# Nanobody replacements against YhcF

The nanobody covered a patch of helix and loop on YhcF, a GntR-family transcriptional regulator from Sporosarcina, where aromatic and aliphatic side chains lay among glutamates and other polar groups. All structures were computed, and the effects on binding are predictions that no experiment has tested.

Target sequence, possibly a single domain: MLEMDGEKPIYVQIAEWLEREIIDETLKTDAKVYSQYQLAELFNINPATAGKGLTILLDAELIYKKRGLGTFVSADARKKLLAKRKDRTLRRLVHELLDEAKLLGIEEEQLFQLIRAERKERL

Starting nanobody: QVQLQESGGGLVQAGGSLRLSCAASGNTDDILIMGWYRQAPGKEREFVAAIAKNGLTRYADSVKGRFTISRDNAKNTVYLQMNSLKPEDTAVYYCASDSREYWGQGTQVTVSS

The two are predicted to dock like this:
């Protein structure tokens, strides 16, 4: 469901919705993707706005065009999206960890030792 | 090429219910959106409801809360459960796929007072 008065632009929300469809494999490799007009009808939005969302995925090579046939899911799309999610989430958590460590006065070497200790306990 | 066949129309008294079905056949793997439209005599065909492959739905304001669209992807079939029917719902109901690219022949729904 789109958030019409949310903080994210509608076209970003469209792009994220499509990415989730690829991640959860509702749209598999080489599957046909919604056109801007299909998205506009489904979400009751301007086709140009839906088109901006599709362009995000096209520019990231998550989807590709076949002339006269439409737009389709790229072979590596899901792999790229999963890798991007892992990287973004891990980087955010590390950033939060470093902020807390700075607040507590924990030096970098102390932080590395803590990570190693926690890793060993989780085996 | 996709072929759509509606069924389930008929005559019903106001306040009653009907369930429409639309079976899709042919090259159905690429069907992303299925929906229902209706056309009353002398009026333009109007949107009723749509459902995406992942189950996301949209309804016209005039039918919200009374109609429910659902989809069985394994059978390539979409359903429209129409409850609390009104005389104003009288129309020929058309199944459509992929934002009006393919259409069925229509099924008559008549709601008597």
């Amino acid at each position: 469901m789109l958030e019409m008065d949310g903080e994210k632009p509608i076209y970003v929300q469209i792009a994220e919705w499509l990415e989730r469809e690829i991640i959860d494999e509702t749209l598999k490799t080489d599957a046909k993707v919604y056109s801007q007009y299909q998205l506009a009808e489904l979400f009751n939005i301007n086709p140009a706005t839906a088109g901006k969302g599709l362009t995000i995925l096209l520019d990231a090579e998550l989807i590709y065009k076949k002339r006269g046939l439409g737009t389709f899911v790229s072979a590596d799309a899901r792999k790229k999206l999963l890798a991007k999610r892992k990287d973004r989430t891990l980087r955010r958590l590390v950033h939060e960890l470093l902020d807390e460590a700075k607040l507590l006065g924990i030096e970098e070497e102390q932080l590395f030792q803590l990570i190693r200790a926690e890793r060993k306990e989780r085996l | 090429q996709v072929q759509l066949q509606e069924s389930g129309g008929g005559l019903v008294q106001a306040g009653g219910s009907l369930r429409l079905s639309c079976a899709a056949s042919g090259n159905t793997d690429d069907i992303l959106i299925m929906g229902w439209y209706r056309q009353a005599p002398g009026k333009e065909r109007e949107f009723v409801a749509a459902i995406a492959k992942n189950g996301l739905t949209r309804y016209a304001d005039s039918v919200k809360g009374r109609f429910t669209i659902s989809r069985d992807n394994a059978k390539n079939t979409v359903y429209l459960q129409m409850n609390s029917l009104k005389p104003e719902d009288t129309a020929v109901y058309y199944c459509a796929s992929d934002s009006r690219e393919y259409w069925g022949q229509g099924t008559q729904v008549t709601v008597s007072s």

Numbering is sequential along each chain rather than by an antibody scheme. Each design was built on and compared with the incumbent, the best design so far, initially the starting nanobody.

## Leucine 32 to arginine

Changing leucine 32 to arginine in CDR1 was expected to reduce affinity sharply. The leucine had rested against the target's Val33 and Tyr34, whereas the variant could not be placed reliably. A long, charged side chain probably suited this hydrophobic spot poorly.

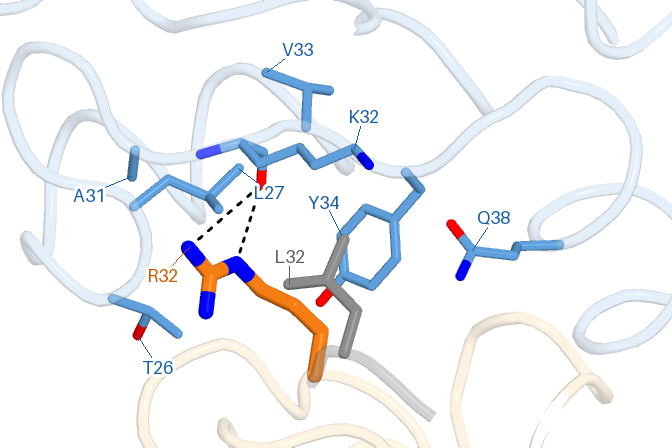
Leucine 32 (gray) to arginine (orange), with target residues including Val33 and Tyr34 in blue. Each close-up shows one of several predicted models, with close polar atoms joined by dashes; the description keeps to bonds found in a majority of the models.

## Aspartate 30 to leucine

With aspartate 30 to leucine, also in CDR1, the predicted effect was strongly negative. The aspartate had only grazed the target's Lys32, yet no dependable binding mode remained. Lost charge attraction may have contributed, but so faint a contact hardly explains the result.

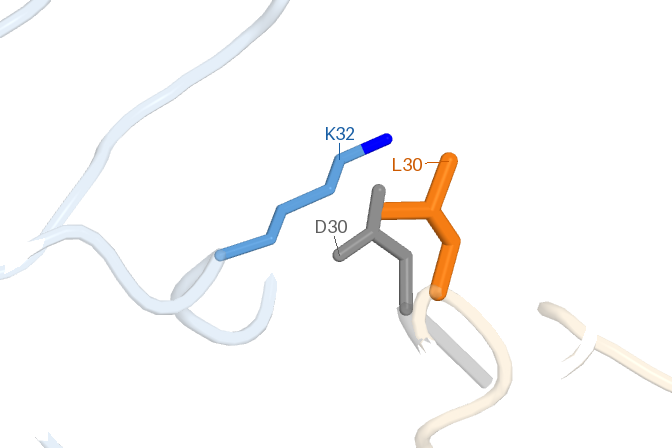
Aspartate 30 to leucine, beside the target's Lys32.

## Asparagine 54 to tyrosine

Replacing asparagine 54 with tyrosine in CDR2 made the nanobody far less likely to bind, by the model. The asparagine had lain against the target's Glu21 and hydrogen-bonded to it. The variant's position was uncertain, perhaps because the ring was too bulky to fit.

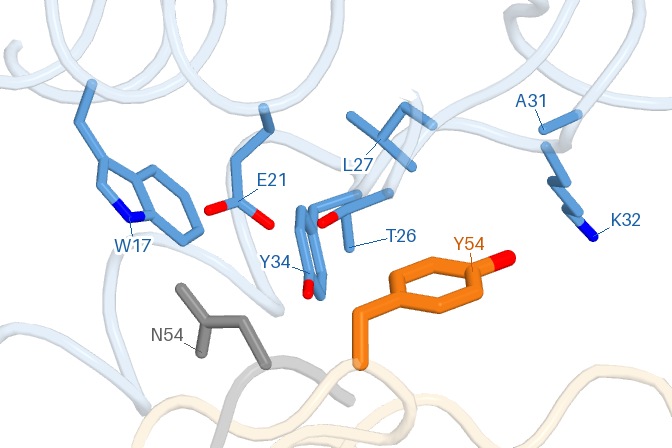
Asparagine 54 to tyrosine, near the target's Trp17, Glu21 and Thr26.

## Isoleucine 33 to alanine

The modelled interface deteriorated badly on changing isoleucine 33 to alanine in CDR1. Isoleucine had covered the target's Tyr34 and Gln38, and without it the model found no convincing arrangement. A methyl group presumably filled too little of that space.

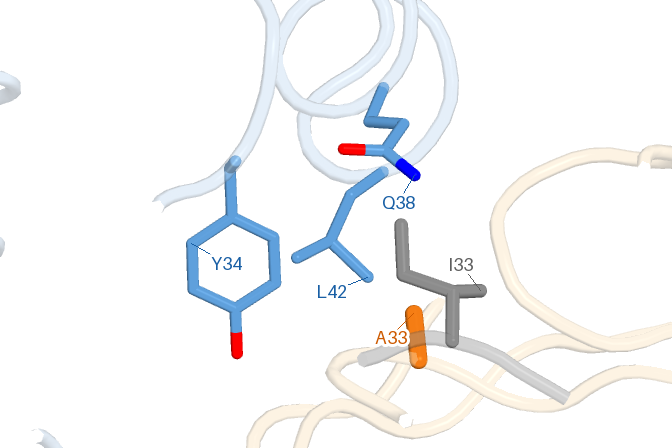
Isoleucine 33 to alanine, with the target's Tyr34, Gln38 and Leu42.

## Aspartate 30 to glutamine, leucine 32 to valine, aspartate 98 to histidine, serine 99 to arginine

This design combined aspartate 30 to glutamine and leucine 32 to valine in CDR1 with aspartate 98 to histidine and serine 99 to arginine in CDR3, and scored far below the incumbent. Besides the CDR1 contacts, it disturbed hydrogen bonds from the binder's Asp98 to the target's Gln38 and from its Ser99 to the target's Glu41. No reliable complex emerged, and no single replacement could be blamed.

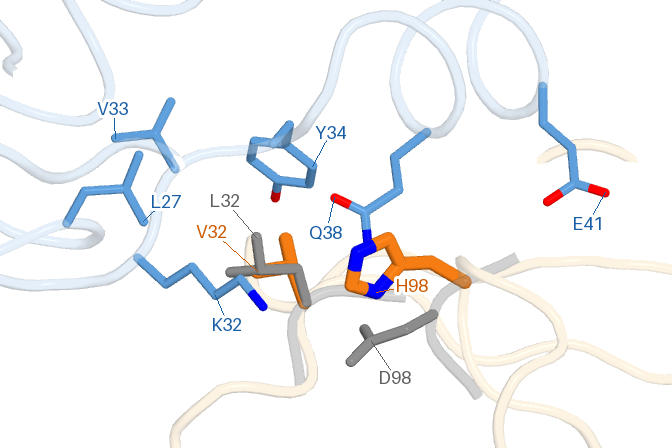
Leucine 32 to valine and aspartate 98 to histidine, overlaid on the earlier pose near the target's Val33, Tyr34 and Gln38.

## Arginine 58 to histidine

Arginine 58 to histidine, in CDR2, had a large negative predicted effect. Arginine had stretched along the target's Leu42 and Asn44 and hydrogen-bonded to the backbone of its Glu41. The variant lacked a well-defined pose, possibly because histidine was too short to do the same.

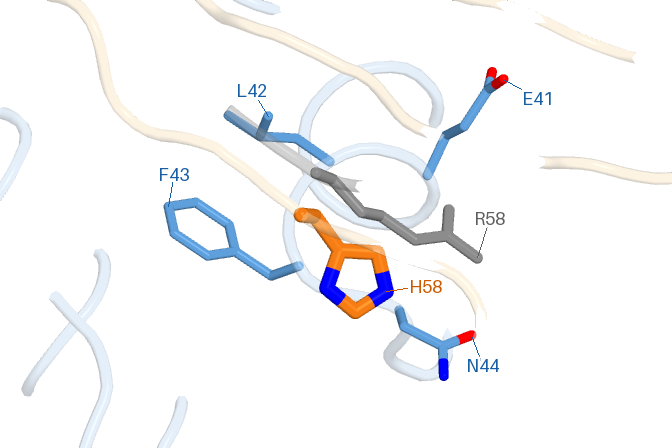
Arginine 58 to histidine, beside the target's Glu41, Leu42 and Asn44.

## Asparagine 54 to glycine

Changing asparagine 54 to glycine was expected to enhance affinity greatly. The hydrogen bond to the target's Glu21 now came from the binder's backbone. Elsewhere, the binder's Ala52 met the target's Trp17, and its Arg58 gained a hydrogen bond to the target's Asn44. Removing the side chain may have let CDR2 settle closer, consistent with the tyrosine result. This design became the incumbent.

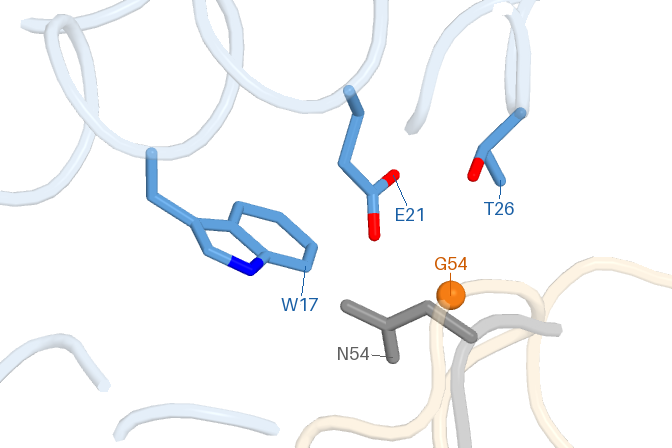
Asparagine 54 to glycine, with the target's Trp17, Glu21 and Thr26.

## Isoleucine 33 to leucine

The modelled interface improved with isoleucine 33 to leucine. The side chain left the target's Tyr34, kept Gln38 and reached Glu41 and Leu42, suggesting that branching farther from the backbone fitted this helix better.

The binder's Lys53 gained a backbone hydrogen bond to the target's Tyr34. Its Ser99 traded a hydrogen bond with the target's Glu41 for one with the Gln38 backbone, and its Gly54 lost the bond to the target's Glu21. The leucine was carried forward.

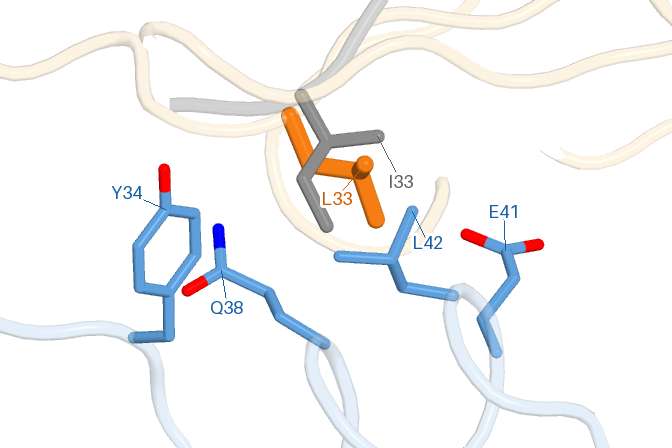
Isoleucine 33 to leucine, among the target's Tyr34, Gln38, Glu41 and Leu42.

## Aspartate 98 to isoleucine, serine 99 to glycine, arginine 100 to asparagine, glutamate 101 to aspartate

Together, aspartate 98 to isoleucine, serine 99 to glycine, arginine 100 to asparagine and glutamate 101 to aspartate, all in CDR3, had a positive predicted effect. The new Ile98 hydrogen-bonded to the target's Gln38 through its own backbone and leaned on the target's Glu41. The binder's Gly99 and Asn100 merely brushed that glutamine, and position 101 still made no lasting contact.

The salt bridge from the binder's Arg100 to the target's Glu41 disappeared, as did the packing of binder Leu33 on target Glu41 and binder Ala52 on target Leu42. Nonpolar contact from the isoleucine may have compensated, but no replacement was tested alone. All four entered the incumbent.

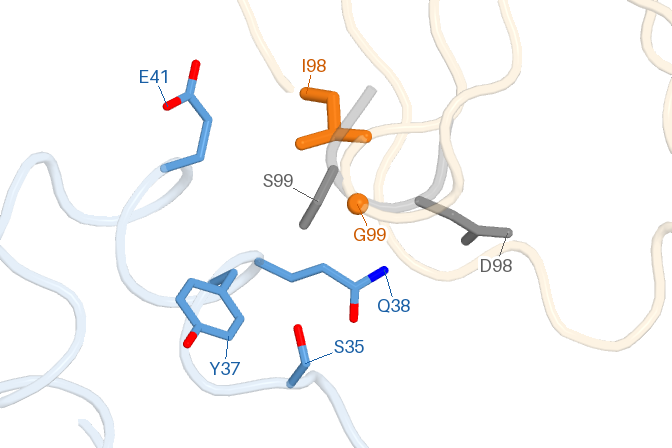
Serine 99 to glycine and aspartate 98 to isoleucine, near the target's Gln38 and Glu41.

## Leucine 33 to isoleucine, glycine 54 to asparagine, isoleucine 98 to asparagine, glycine 99 to valine

A design with leucine 33 to isoleucine, glycine 54 to asparagine, isoleucine 98 to asparagine and glycine 99 to valine scored far below the incumbent. The restored Ile33 and Asn54 resumed their original contacts. The binder's Asn98 touched the target's Gln38 without the backbone hydrogen bond, while its Val99 lay against the target's Gln38 and Glu41.

In CDR2, Ala52 shifted from the target's Trp17 and Tyr34 to Leu42, and the binder's Lys53 lost its bond to that tyrosine. Undoing two earlier gains probably contributed, though the individual effects were not separable.

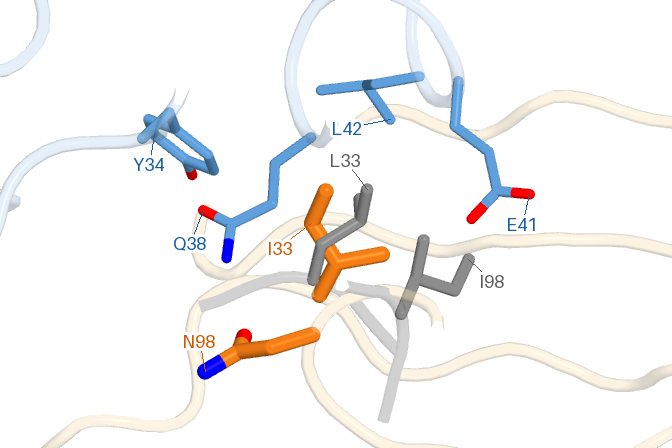
Leucine 33 to isoleucine and isoleucine 98 to asparagine, with the target's Tyr34, Gln38, Glu41 and Leu42.

## Leucine 33 to alanine

Leucine 33 to alanine was expected to reduce affinity. Alanine still touched the target's Leu42 but no longer its Gln38, and the bond from binder Lys53 to target Tyr34 vanished. Gains by the binder's Ala52, Gly54 and Ile98, with the target's Leu42, Glu21 and Gln38 respectively, apparently did not make up for this. Again, alanine seemed too small.

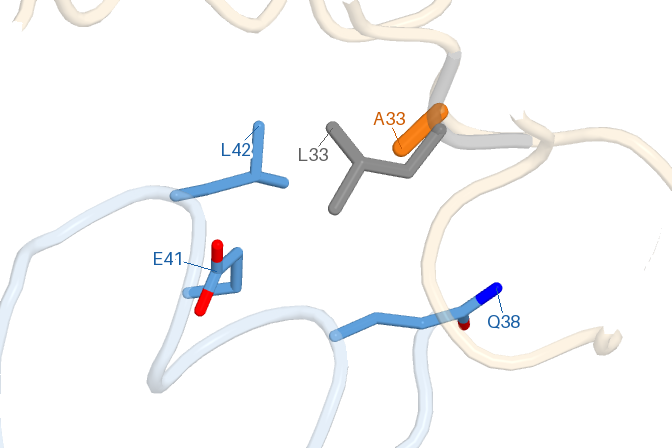
Leucine 33 to alanine, beside the target's Gln38, Glu41 and Leu42.

## Alanine 52 to leucine

By the model, alanine 52 to leucine in CDR2 made binding much less likely. Alanine had nestled against the target's Trp17 and Tyr34, and the variant could not be positioned with confidence. Those rings probably left no room for a larger side chain.

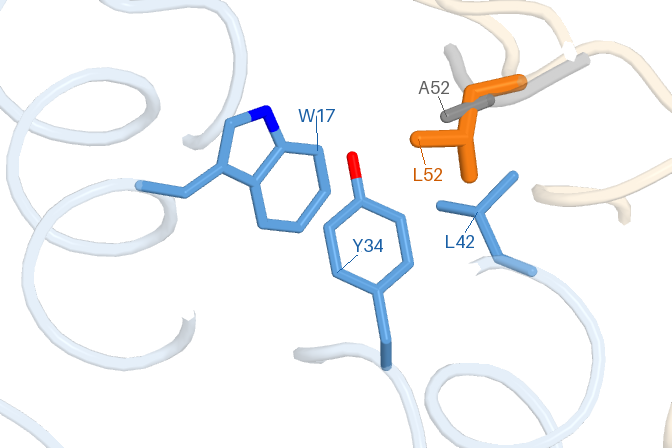
Alanine 52 to leucine, with the target's Trp17, Tyr34 and Leu42.

## Arginine 58 to lysine

The predicted effect of arginine 58 to lysine was negative. Lysine kept the hydrogen bond to the target's Glu41 backbone and the packing on Leu42, and added a salt bridge to Glu41, but lost Asn44. The binder's framework Tyr37 also lost its hydrogen bond to that glutamate, although its Gly54 regained one to the target's Glu21. A single amine seemingly could not span the partners that arginine's broad guanidinium group had reached.

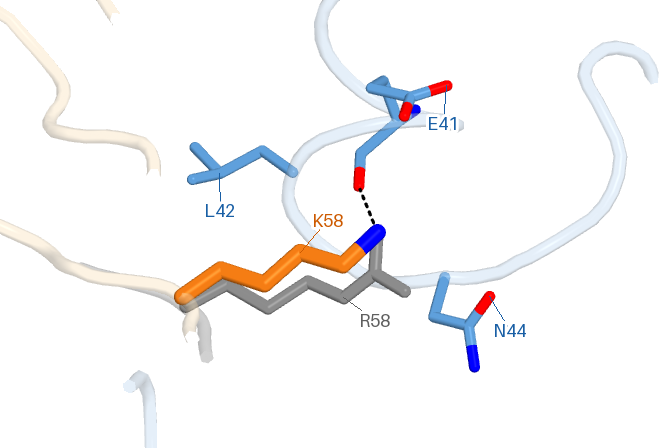
Arginine 58 to lysine, near the target's Glu41, Leu42 and Asn44.

## Arginine 58 to isoleucine

With arginine 58 to isoleucine, the modelled interface deteriorated markedly. Isoleucine still lay against the target's Leu42 and Asn44, but the hydrogen bonds to Asn44 and the Glu41 backbone were gone. Packing alone appeared insufficient here.

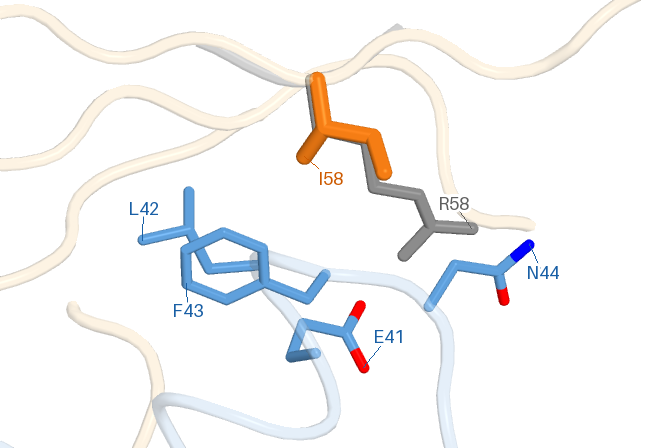
Arginine 58 to isoleucine, with the target's Glu41, Leu42 and Asn44.

## Arginine 58 to leucine

Changing arginine 58 to leucine produced a design that scored far below the incumbent and had no trustworthy pose. Like isoleucine, leucine offered no side-chain donor for the target's Glu41 backbone or Asn44, a plausible cause.

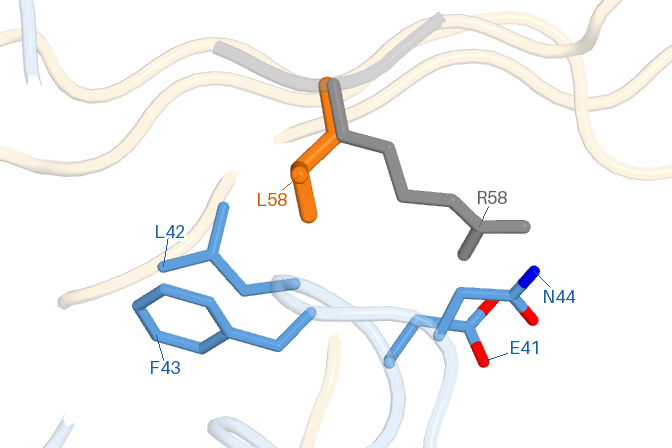
Arginine 58 to leucine, overlaid on the earlier pose beside the target's Glu41, Leu42 and Asn44.

## Leucine 32 to serine, leucine 33 to glycine, glycine 55 to serine, isoleucine 98 to threonine

Combining leucine 32 to serine, leucine 33 to glycine, glycine 55 to serine and isoleucine 98 to threonine was expected to reduce affinity severely. The leucines and isoleucine had covered the target's Val33, Tyr34, Gln38, Glu41 and Leu42, while the binder's Gly55 in CDR2 had no steady partner. The complex became unresolved, probably through lost nonpolar surface, though no one replacement could be singled out.

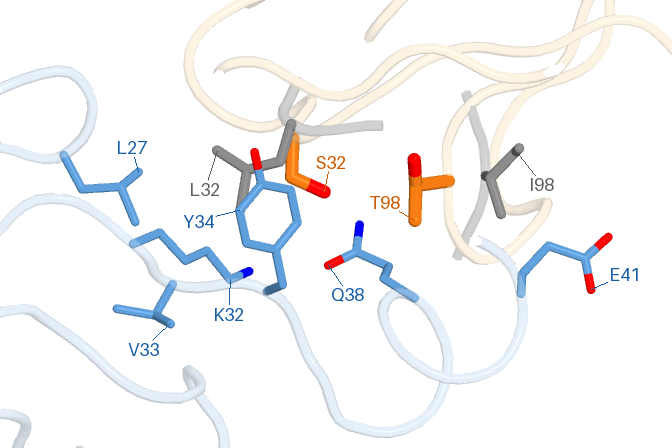
Leucine 32 to serine and isoleucine 98 to threonine, overlaid on the earlier pose near the target's Val33, Tyr34, Gln38 and Glu41.

## The final design and the target's preferences

The best design carried Leu33, Gly54, Ile98, Gly99, Asn100 and Asp101. It scored far above the starting nanobody, and its interface was predicted with confidence.

Final nanobody: QVQLQESGGGLVQAGGSLRLSCAASGNTDDILLMGWYRQAPGKEREFVAAIAKGGLTRYADSVKGRFTISRDNAKNTVYLQMNSLKPEDTAVYYCASIGNDYWGQGTQVTVSS

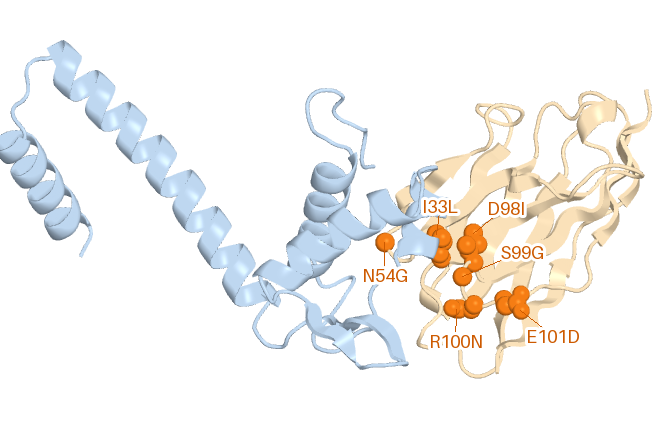
The final complex, with the target pale blue, the binder pale orange and side chains that differ from the start as orange spheres.

The predictions favored leucines at binder positions 32 and 33, the first against the target's Val33 and Tyr34, the second against its Gln38 and Leu42. In CDR2 they favored small residues: alanine at 52 beside the target's Trp17 and Tyr34, and glycine at 54 near its Glu21. Binder position 58 did best with arginine, long enough to lie along the target's Leu42 while hydrogen-bonding to its Asn44 and Glu41 backbone.

The binder's Ile98, against the target's Gln38 and Glu41, was supported only as part of a group. Other binder contacts were never varied: Leu56 on the target's Met1, Leu2, Trp17, Leu42 and Phe43, Lys53 with its Thr26 and Tyr34, and framework Tyr37 and Phe47 with its Glu41.

The predictions disfavored bulk at binder positions 52 and 54, arginine at 32, alanine at 33, leucine in place of Asp30, and every substitute tried for Arg58. Close fit and well-placed hydrogen bonds appeared to matter more than a salt bridge to the target's Glu41.